The target was gluconokinase from Cerasicoccus, an enzyme that phosphorylates gluconate. The site lay mainly near its C-terminus, along a strand, the flanking loops and the helix that follows.

Target sequence: MRPALIIGGVCLTGKTTLAHVIQKQANFRVEVIEGDELHTAVAIAKMRAGLPLNEDDREAWRSRIGVRIAQRPSDRLRVITCSALTRFTRDTLRSHGDCQFVFLTIPRALAELRATYRLMAEDEHFFQPAKYASLLDGQYRDLQIPNETETDCQVFDAEAIDADTIASLCLQDLRSD

Starting minibinder, 63 residues: MTKRELERHKFRYRVFAHLKDGKRTFAIFNATPAEAPSKVAELERAWKNKYGKNFAYVEVRII

The predicted pose of the binder on its target:
Amino acid sequence: MRPALIIGGVCLTGKTTLAHVIQKQANFRVEVIEGDELHTAVAIAKMRAGLPLNEDDREAWRSRIGVRIAQRPSDRLRVITCSALTRFTRDTLRSHGDCQFVFLTIPRALAELRATYRLMAEDEHFFQPAKYASLLDGQYRDLQIPNETETDCQVFDAEAIDADTIASLCLQDLRSD
Amino acid sequence: MTKRELERHKFRYRVFAHLKDGKRTFAIFNATPAEAPSKVAELERAWKNKYGKNFAYVEVRII
């Protein structure tokens, strides 16, 4: 059975794009699971209102991702997008089952630029500009890029390496286990 | 570890792209010794395409 593949990184690093590129390149079935969709309804309402999540909200979120990790389908790879910014969060996910991590980094300035472009898009879904500023500030403050002791983590500079290349490298590992 | 077991073992690699302006970037991946050259080449091609004339060379380390 294949481990769950967790795509980590701050908001706007391209986690979702990479997940779909992996799905497109794979010659086997891939299920993409957007971690942000696994928040409770209460947590989603808070985020839409620009309100901070508390630790109970984050614990529930980690647990719901953990349920998806603990599922062990034999017929597909699960690719789960999840910021997984802290060692604590990554260890919590590991406690639910076999994981491999692909962690994407970008400079904070690029994340901020991408947030600006997203707000300027003609899509009227984004109605709280301060939401991204507050979110990015918190995420970069919390960010613990995986180090050498986290041997289940691959790390890629997503500013420097395109999603097609990262996906190709990830798929080579997933075939050889 | 036997020679055959070593050849199948996944080592952890850190690959730096060194730029002519003195900056660098990196990737960390897992590979067997047989797989590693092709992964390094793929990264090098991506960095050459991205940085053009500013690209200098790659440096490979097992970590």

All structures and outcomes here were computed, so statements about binding describe modelled interfaces that no experiment has checked. Each candidate was made from the best design so far, called the baseline. Residue numbers above 100 belong to the target, and the rest to the binder.

## Candidate 1: K23R, P33I, W47A

With K23R, P33I and W47A, predicted binding was greatly reduced, and no reliable complex emerged. K23 in strand 2 and P33 in a loop had made no lasting target contact, whereas W47 in helix 2 had rested against the target's A160 and I161. Losing that ring was the likeliest cause, though the edits were not separated here.

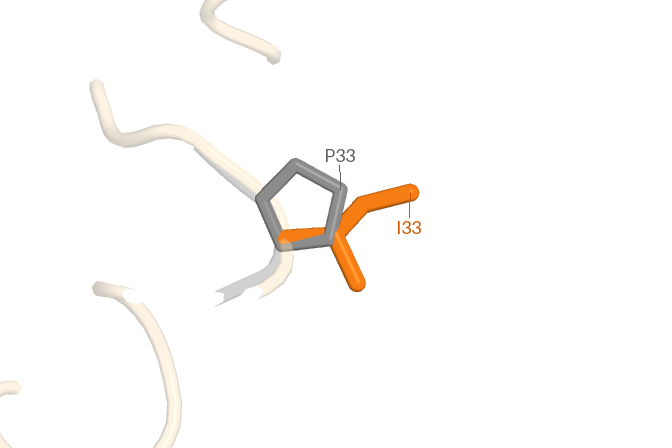
P33I overlaid on the baseline pose, with the old side chain gray and the new one orange; target residues, blue elsewhere, are too distant to appear. These views use one predicted model apiece and draw its polar contacts as dashes; the discussion ignores those that don't recur across predictions.

## Candidate 2: F26R, A27L

The strand 2 edits F26R and A27L ranked far worse, leaving the binder without a dependable placement. F26 had lain against the target's V155, and A27 against F156. Either a charge or extra bulk may have fitted poorly along this hydrophobic stretch.

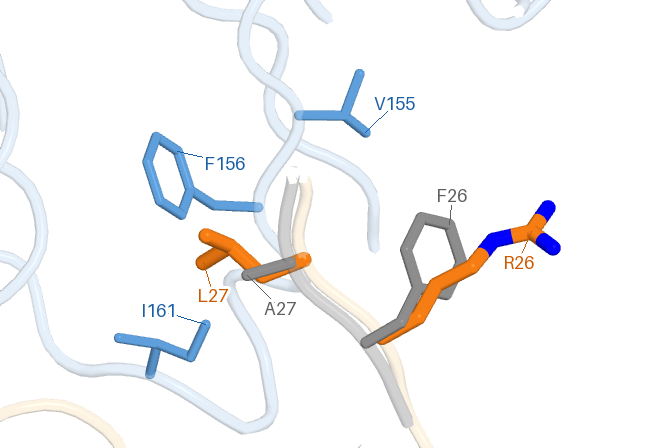
F26R and A27L overlaid on the baseline pose, beside target V155, F156 and I161.

## Candidate 3: N49R

N49R, in helix 2, was predicted to bind more tightly and was carried forward. The asparagine had no persistent partner, but arginine formed a salt bridge with the target's D162. Its length and positive charge apparently suited this acidic loop position.

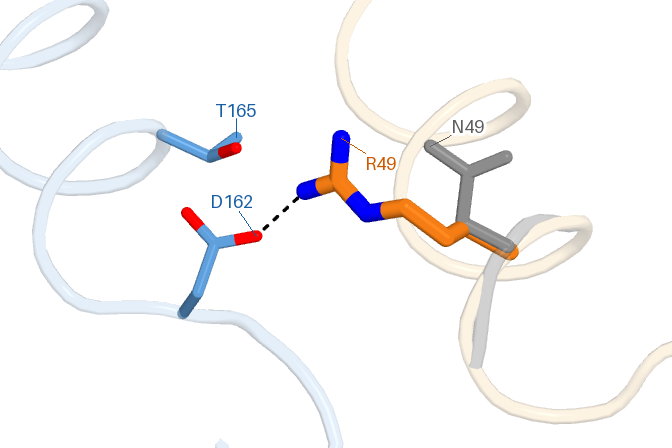
N49R with target D162 and T165.

## Candidate 4: W47A

On its own, W47A reduced predicted binding. Alanine lost the tryptophan's contact with A160 and I161, probably leaving a gap. Binder F26 gained a backbone hydrogen bond with the target's D157, but T25 lost its hydrogen bond to the same residue.

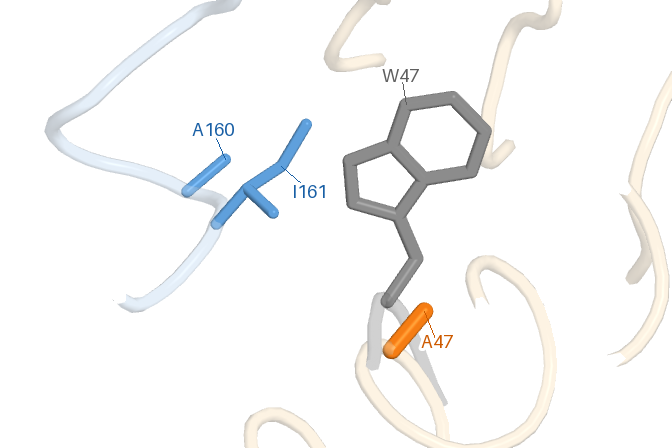
W47A with target A160 and I161.

## Candidate 5: F26V, P33I, V40I

Predicted affinity decreased with F26V, P33I and V40I. The phenylalanine had leaned on V155, while valine only grazed V155 and D157. Positions 33 and 40 stayed off the interface. New contacts from binder R14, F29 and N30 evidently did not compensate.

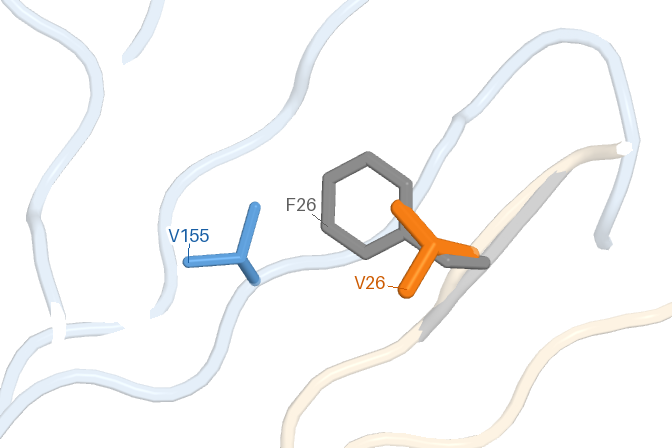
F26V with target V155.

## Candidate 6: F26V

F26V alone also ranked worse. Valine again made only marginal contact with V155 and D157, so the two isoleucines were not needed to explain the previous result. In this baseline, the larger ring seemed to cover V155 better.

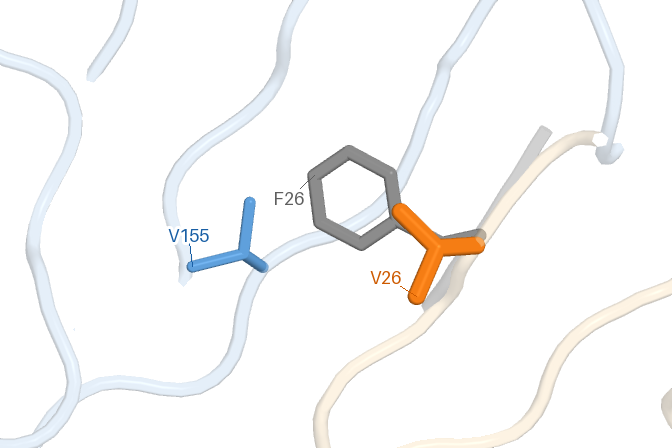
F26V beside target V155.

## Candidate 7: F29M, N54D

Together, F29M and N54D improved predicted binding and entered the baseline. In strand 2, methionine only brushed the target's Q154, where phenylalanine had sat firmly, but neighbouring N30 gained packing and a backbone hydrogen bond there. Binder R12 also reached the backbone of E148, while T25 and F26 lost packing contacts. Loop position 54 stayed clear of the target, and neither edit could be credited separately.

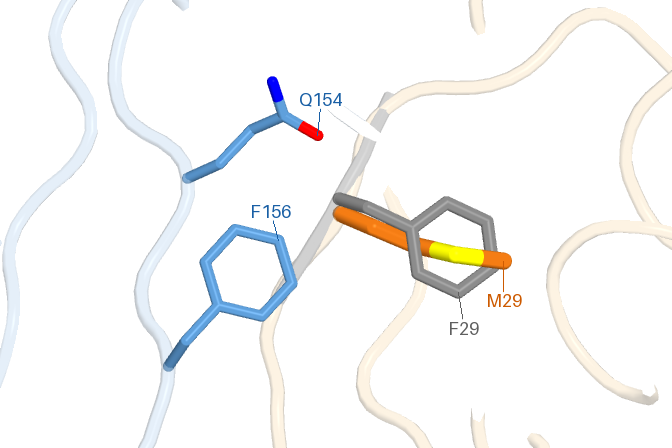
F29M with target Q154 and F156.

## Candidate 8: F26V, E42V, W47A

Combining F26V, E42V and W47A increased predicted affinity, and all three were kept. V26 now paired its backbone with D157 and nestled against A160 and I161, which A47 hardly reached. In helix 2, V42 gave up the glutamate's hydrogen bonds to S168 and Q172 but retained contact with L169. Binder R24 gained salt bridges to D157 and E159, while T25 lost its bond to D157.

F26V and W47A had each been predicted to be harmful alone. Plausibly, removing the tryptophan opened room for valine and let the strand settle closer. E42V or the changed baseline could also have contributed.

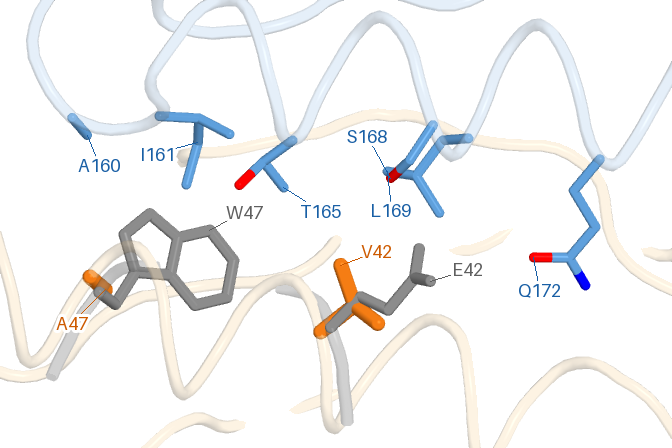
E42V and W47A with target A160, I161, S168, L169 and Q172.

## Candidate 9: V26Y, K39W, R49T

V26Y, K39W and R49T were predicted to be very harmful, yielding no trustworthy complex. The helix 2 edits removed the charges that had paired K39 with D173 and R49 with D162. Tyrosine may also have been too large for the valine's place beside A160 and I161.

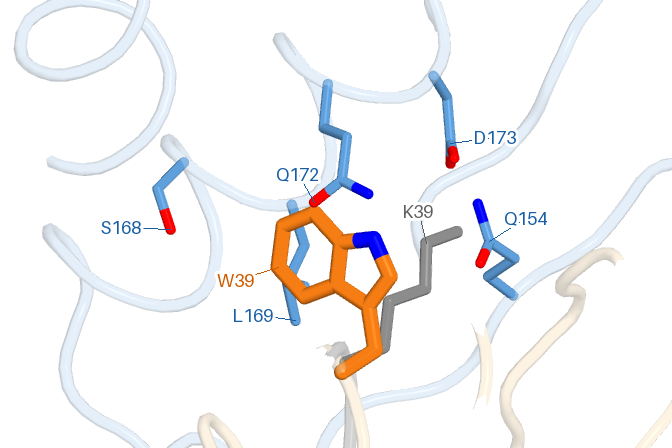
K39W overlaid on the baseline pose, near target L169, Q172 and D173.

## Candidate 10: L43D, R49K, K50H

The helix 2 edits L43D, R49K and K50H ranked far worse, with no convincing binding mode. L43 had sat among the target's F156, I161 and L169, where burying an aspartate should be costly. The other edits might have disturbed R49's bonds to D162 and T165, or K50's contact with E159 and A160.

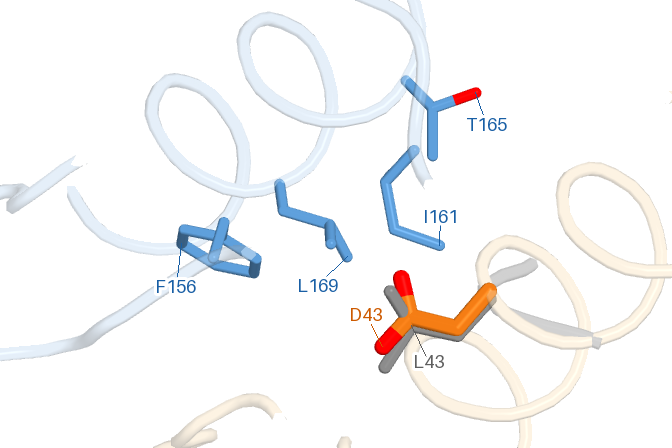
L43D overlaid on the baseline pose, among target F156, I161, T165 and L169.

## Candidate 11: R24Q, I28M, L43F

Predicted binding fell sharply with R24Q, I28M and L43F. Glutamine lost the salt bridges to D157 and E159. M28 preserved the backbone pairing with V155 and also reached N147, but F43 kept only I161 of the leucine's partners. Binder V26 lost its hold on D157, A160 and I161, suggesting that this end of strand 2 had loosened.

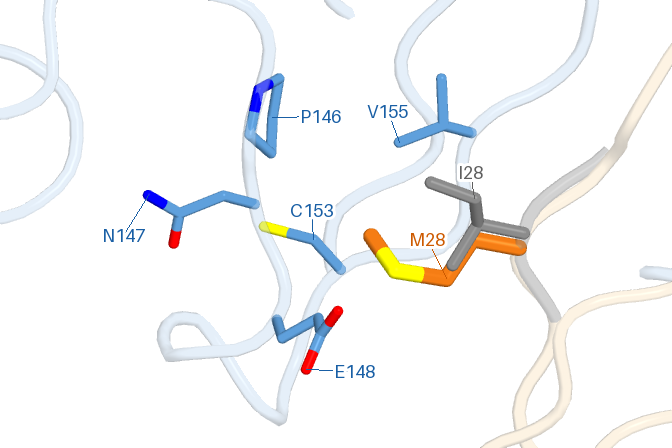
I28M with target N147, C153 and V155.

## Candidate 12: I28S, K39N

The candidate carrying I28S and K39N was predicted to bind much more weakly and could not be placed reliably. Serine could in principle keep the backbone bond to V155, but offered little of isoleucine's hydrophobic surface. Asparagine lacked both lysine's charge for D173 and its long reach across L169 and Q172. Either loss could have mattered.

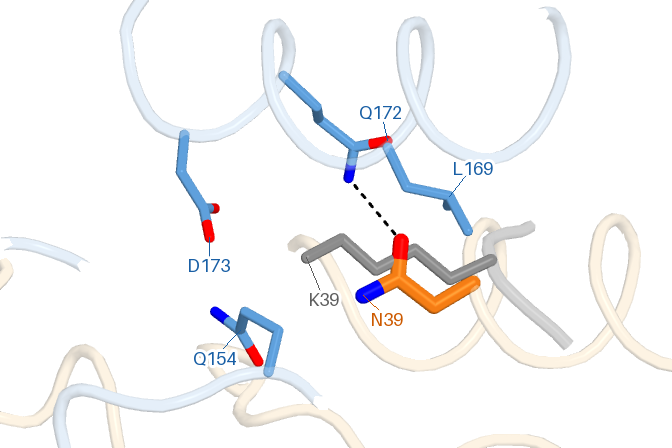
K39N with target Q154, L169, Q172 and D173.

## Candidate 13: R24K, N30D

R24K and N30D, both in strand 2, greatly decreased predicted affinity and left the pose uncertain. N30 had hydrogen-bonded to the backbone of T151 and to Q154. Aspartate's side chain cannot donate a hydrogen bond, and it added negative charge near an acidic loop. Lysine kept the charge at position 24 but may not have spanned D157 and E159 as arginine had.

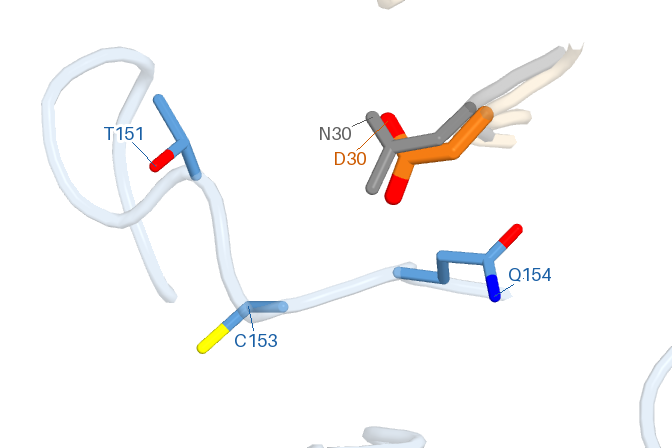
N30D overlaid on the baseline pose, beside target T151, C153 and Q154.

## Candidate 14: R12Y, L43F

With R12Y and L43F, the design ranked far worse and had no credible docked structure. R12, in strand 1, had donated hydrogen bonds to the backbone of T151 and C153, a pattern tyrosine could hardly copy. Phenylalanine may also have fitted poorly in the leucine's hydrophobic niche, though it was never tried alone.

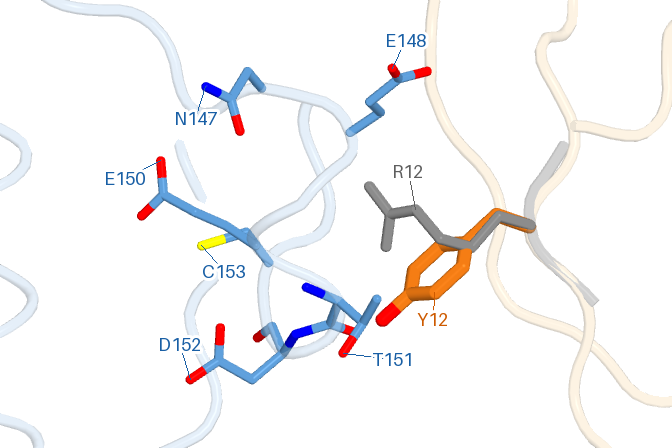
R12Y overlaid on the baseline pose, near target E148, E150, T151 and C153.

## Candidate 15: R12L, R24N, K50Y

A large drop in predicted binding followed R12L, R24N and K50Y. Neither L12 nor N24 held on to the target. Y50 retained the lysine's packing against E159 and A160 and added a hydrogen bond to E159, so the missing arginines were the more probable cause.

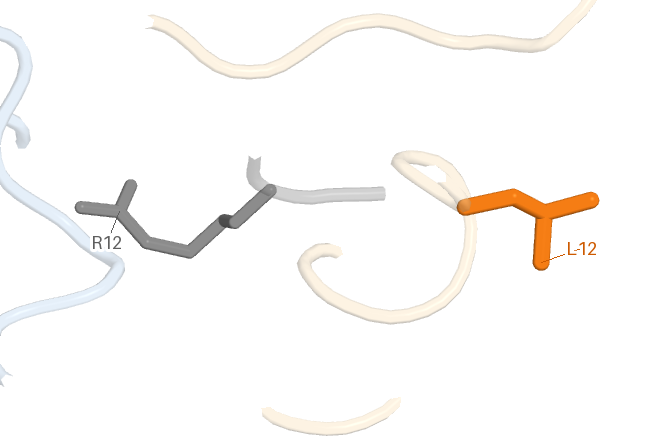
R12L with the old binder overlaid on the new pose and no target residue near enough to draw.

## Candidate 16: S38M, L43V

S38M and L43V left predicted binding essentially unchanged, and the baseline stayed. S38, in helix 2, had only skimmed Q172, and methionine found no steady partner. Valine lost most of the leucine's packing, but binder M29 now met F156 and L169, perhaps making up the difference.

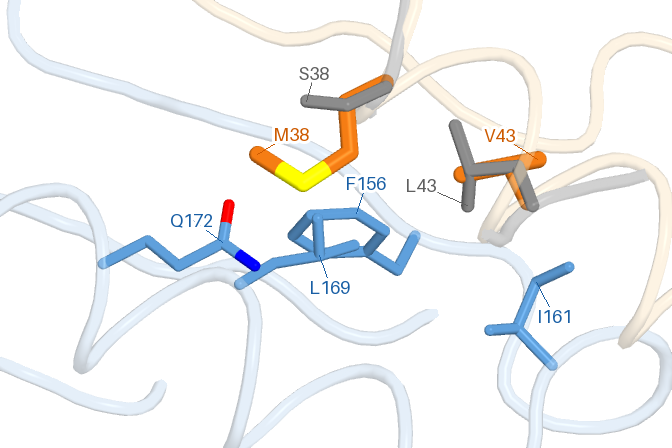
L43V and S38M with target F156, I161, L169 and Q172.

## Candidate 17: V58I, I62R

The strand 3 edits V58I and I62R were predicted to be helpful and were adopted. Neither position engaged the target before or after, so the contacts did not explain the gain.

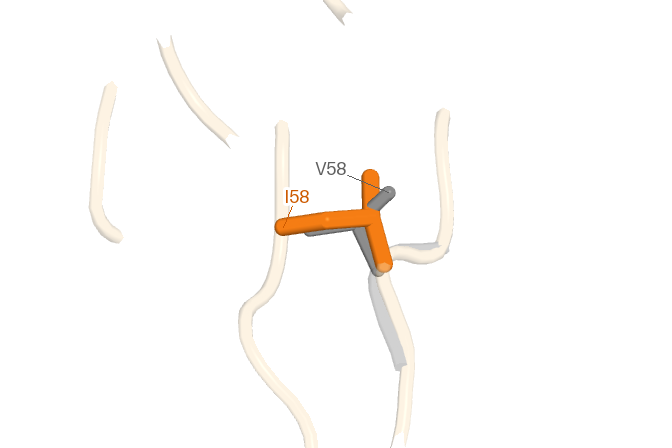
V58I, with no target residue near enough to draw.

## Candidate 18: V26F, M29F, A47W

Restoring the starting residues through V26F, M29F and A47W strongly reduced predicted binding. W47 reclaimed A160 and I161, and F26 returned to V155 without the backbone bond to D157. F29 made only light contact with Q154 and F156. Binder T25 regained its early contacts, but R24's salt bridges vanished and L43 left F156. This supported the idea that the large rings together hindered closer strand pairing.

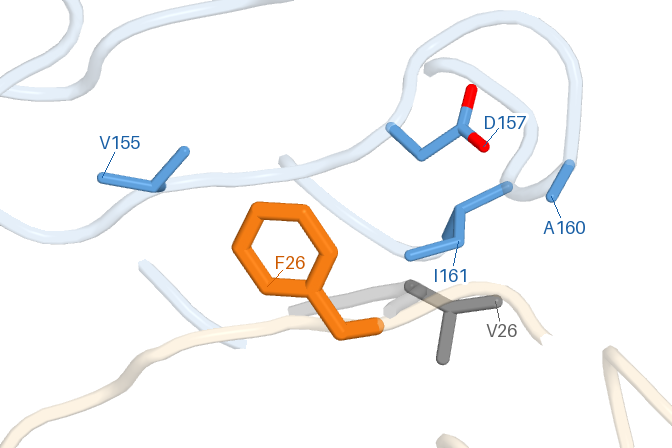
V26F with target V155, D157, A160 and I161.

## What the predictions favored

The best design was candidate 17, which ranked far better than the start and carried F26V, F29M, E42V, W47A, N49R, N54D, V58I and I62R.

Final sequence: MTKRELERHKFRYRVFAHLKDGKRTVAIMNATPAEAPSKVAVLERAAKRKYGKDFAYIEVRRI

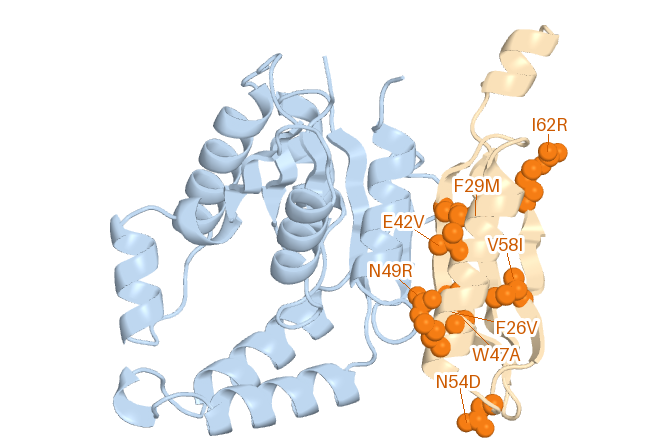
The final complex, with the target pale blue, the binder pale orange and side chains that differ from the start as orange spheres.

The predictions favored a binder strand paired with the target's backbone, V26 to D157 and I28 to V155. Beside it, small or medium aliphatic side chains at binder positions 26, 27, 42, 43 and 46 covered the patch formed by F156, A160, I161, T165 and L169. Valine at 26 and alanine at 47 were favored only in combination, alongside V42.

Around that patch, the models preferred long, positive side chains facing the target's acids: R24 at D157 and E159, R49 at D162, K10 and K39 at D173, and R14 at E148. Of these, only R49 was shown to help by a single edit. Binder R12 and N30 supplied hydrogen bonds to the backbone around T151.

The changes to avoid, inferred from combined edits, were removing those charges or donors, putting an acid at 30 or 43, and adding aromatic bulk at 26 or 43 once the closer strand pairing had formed.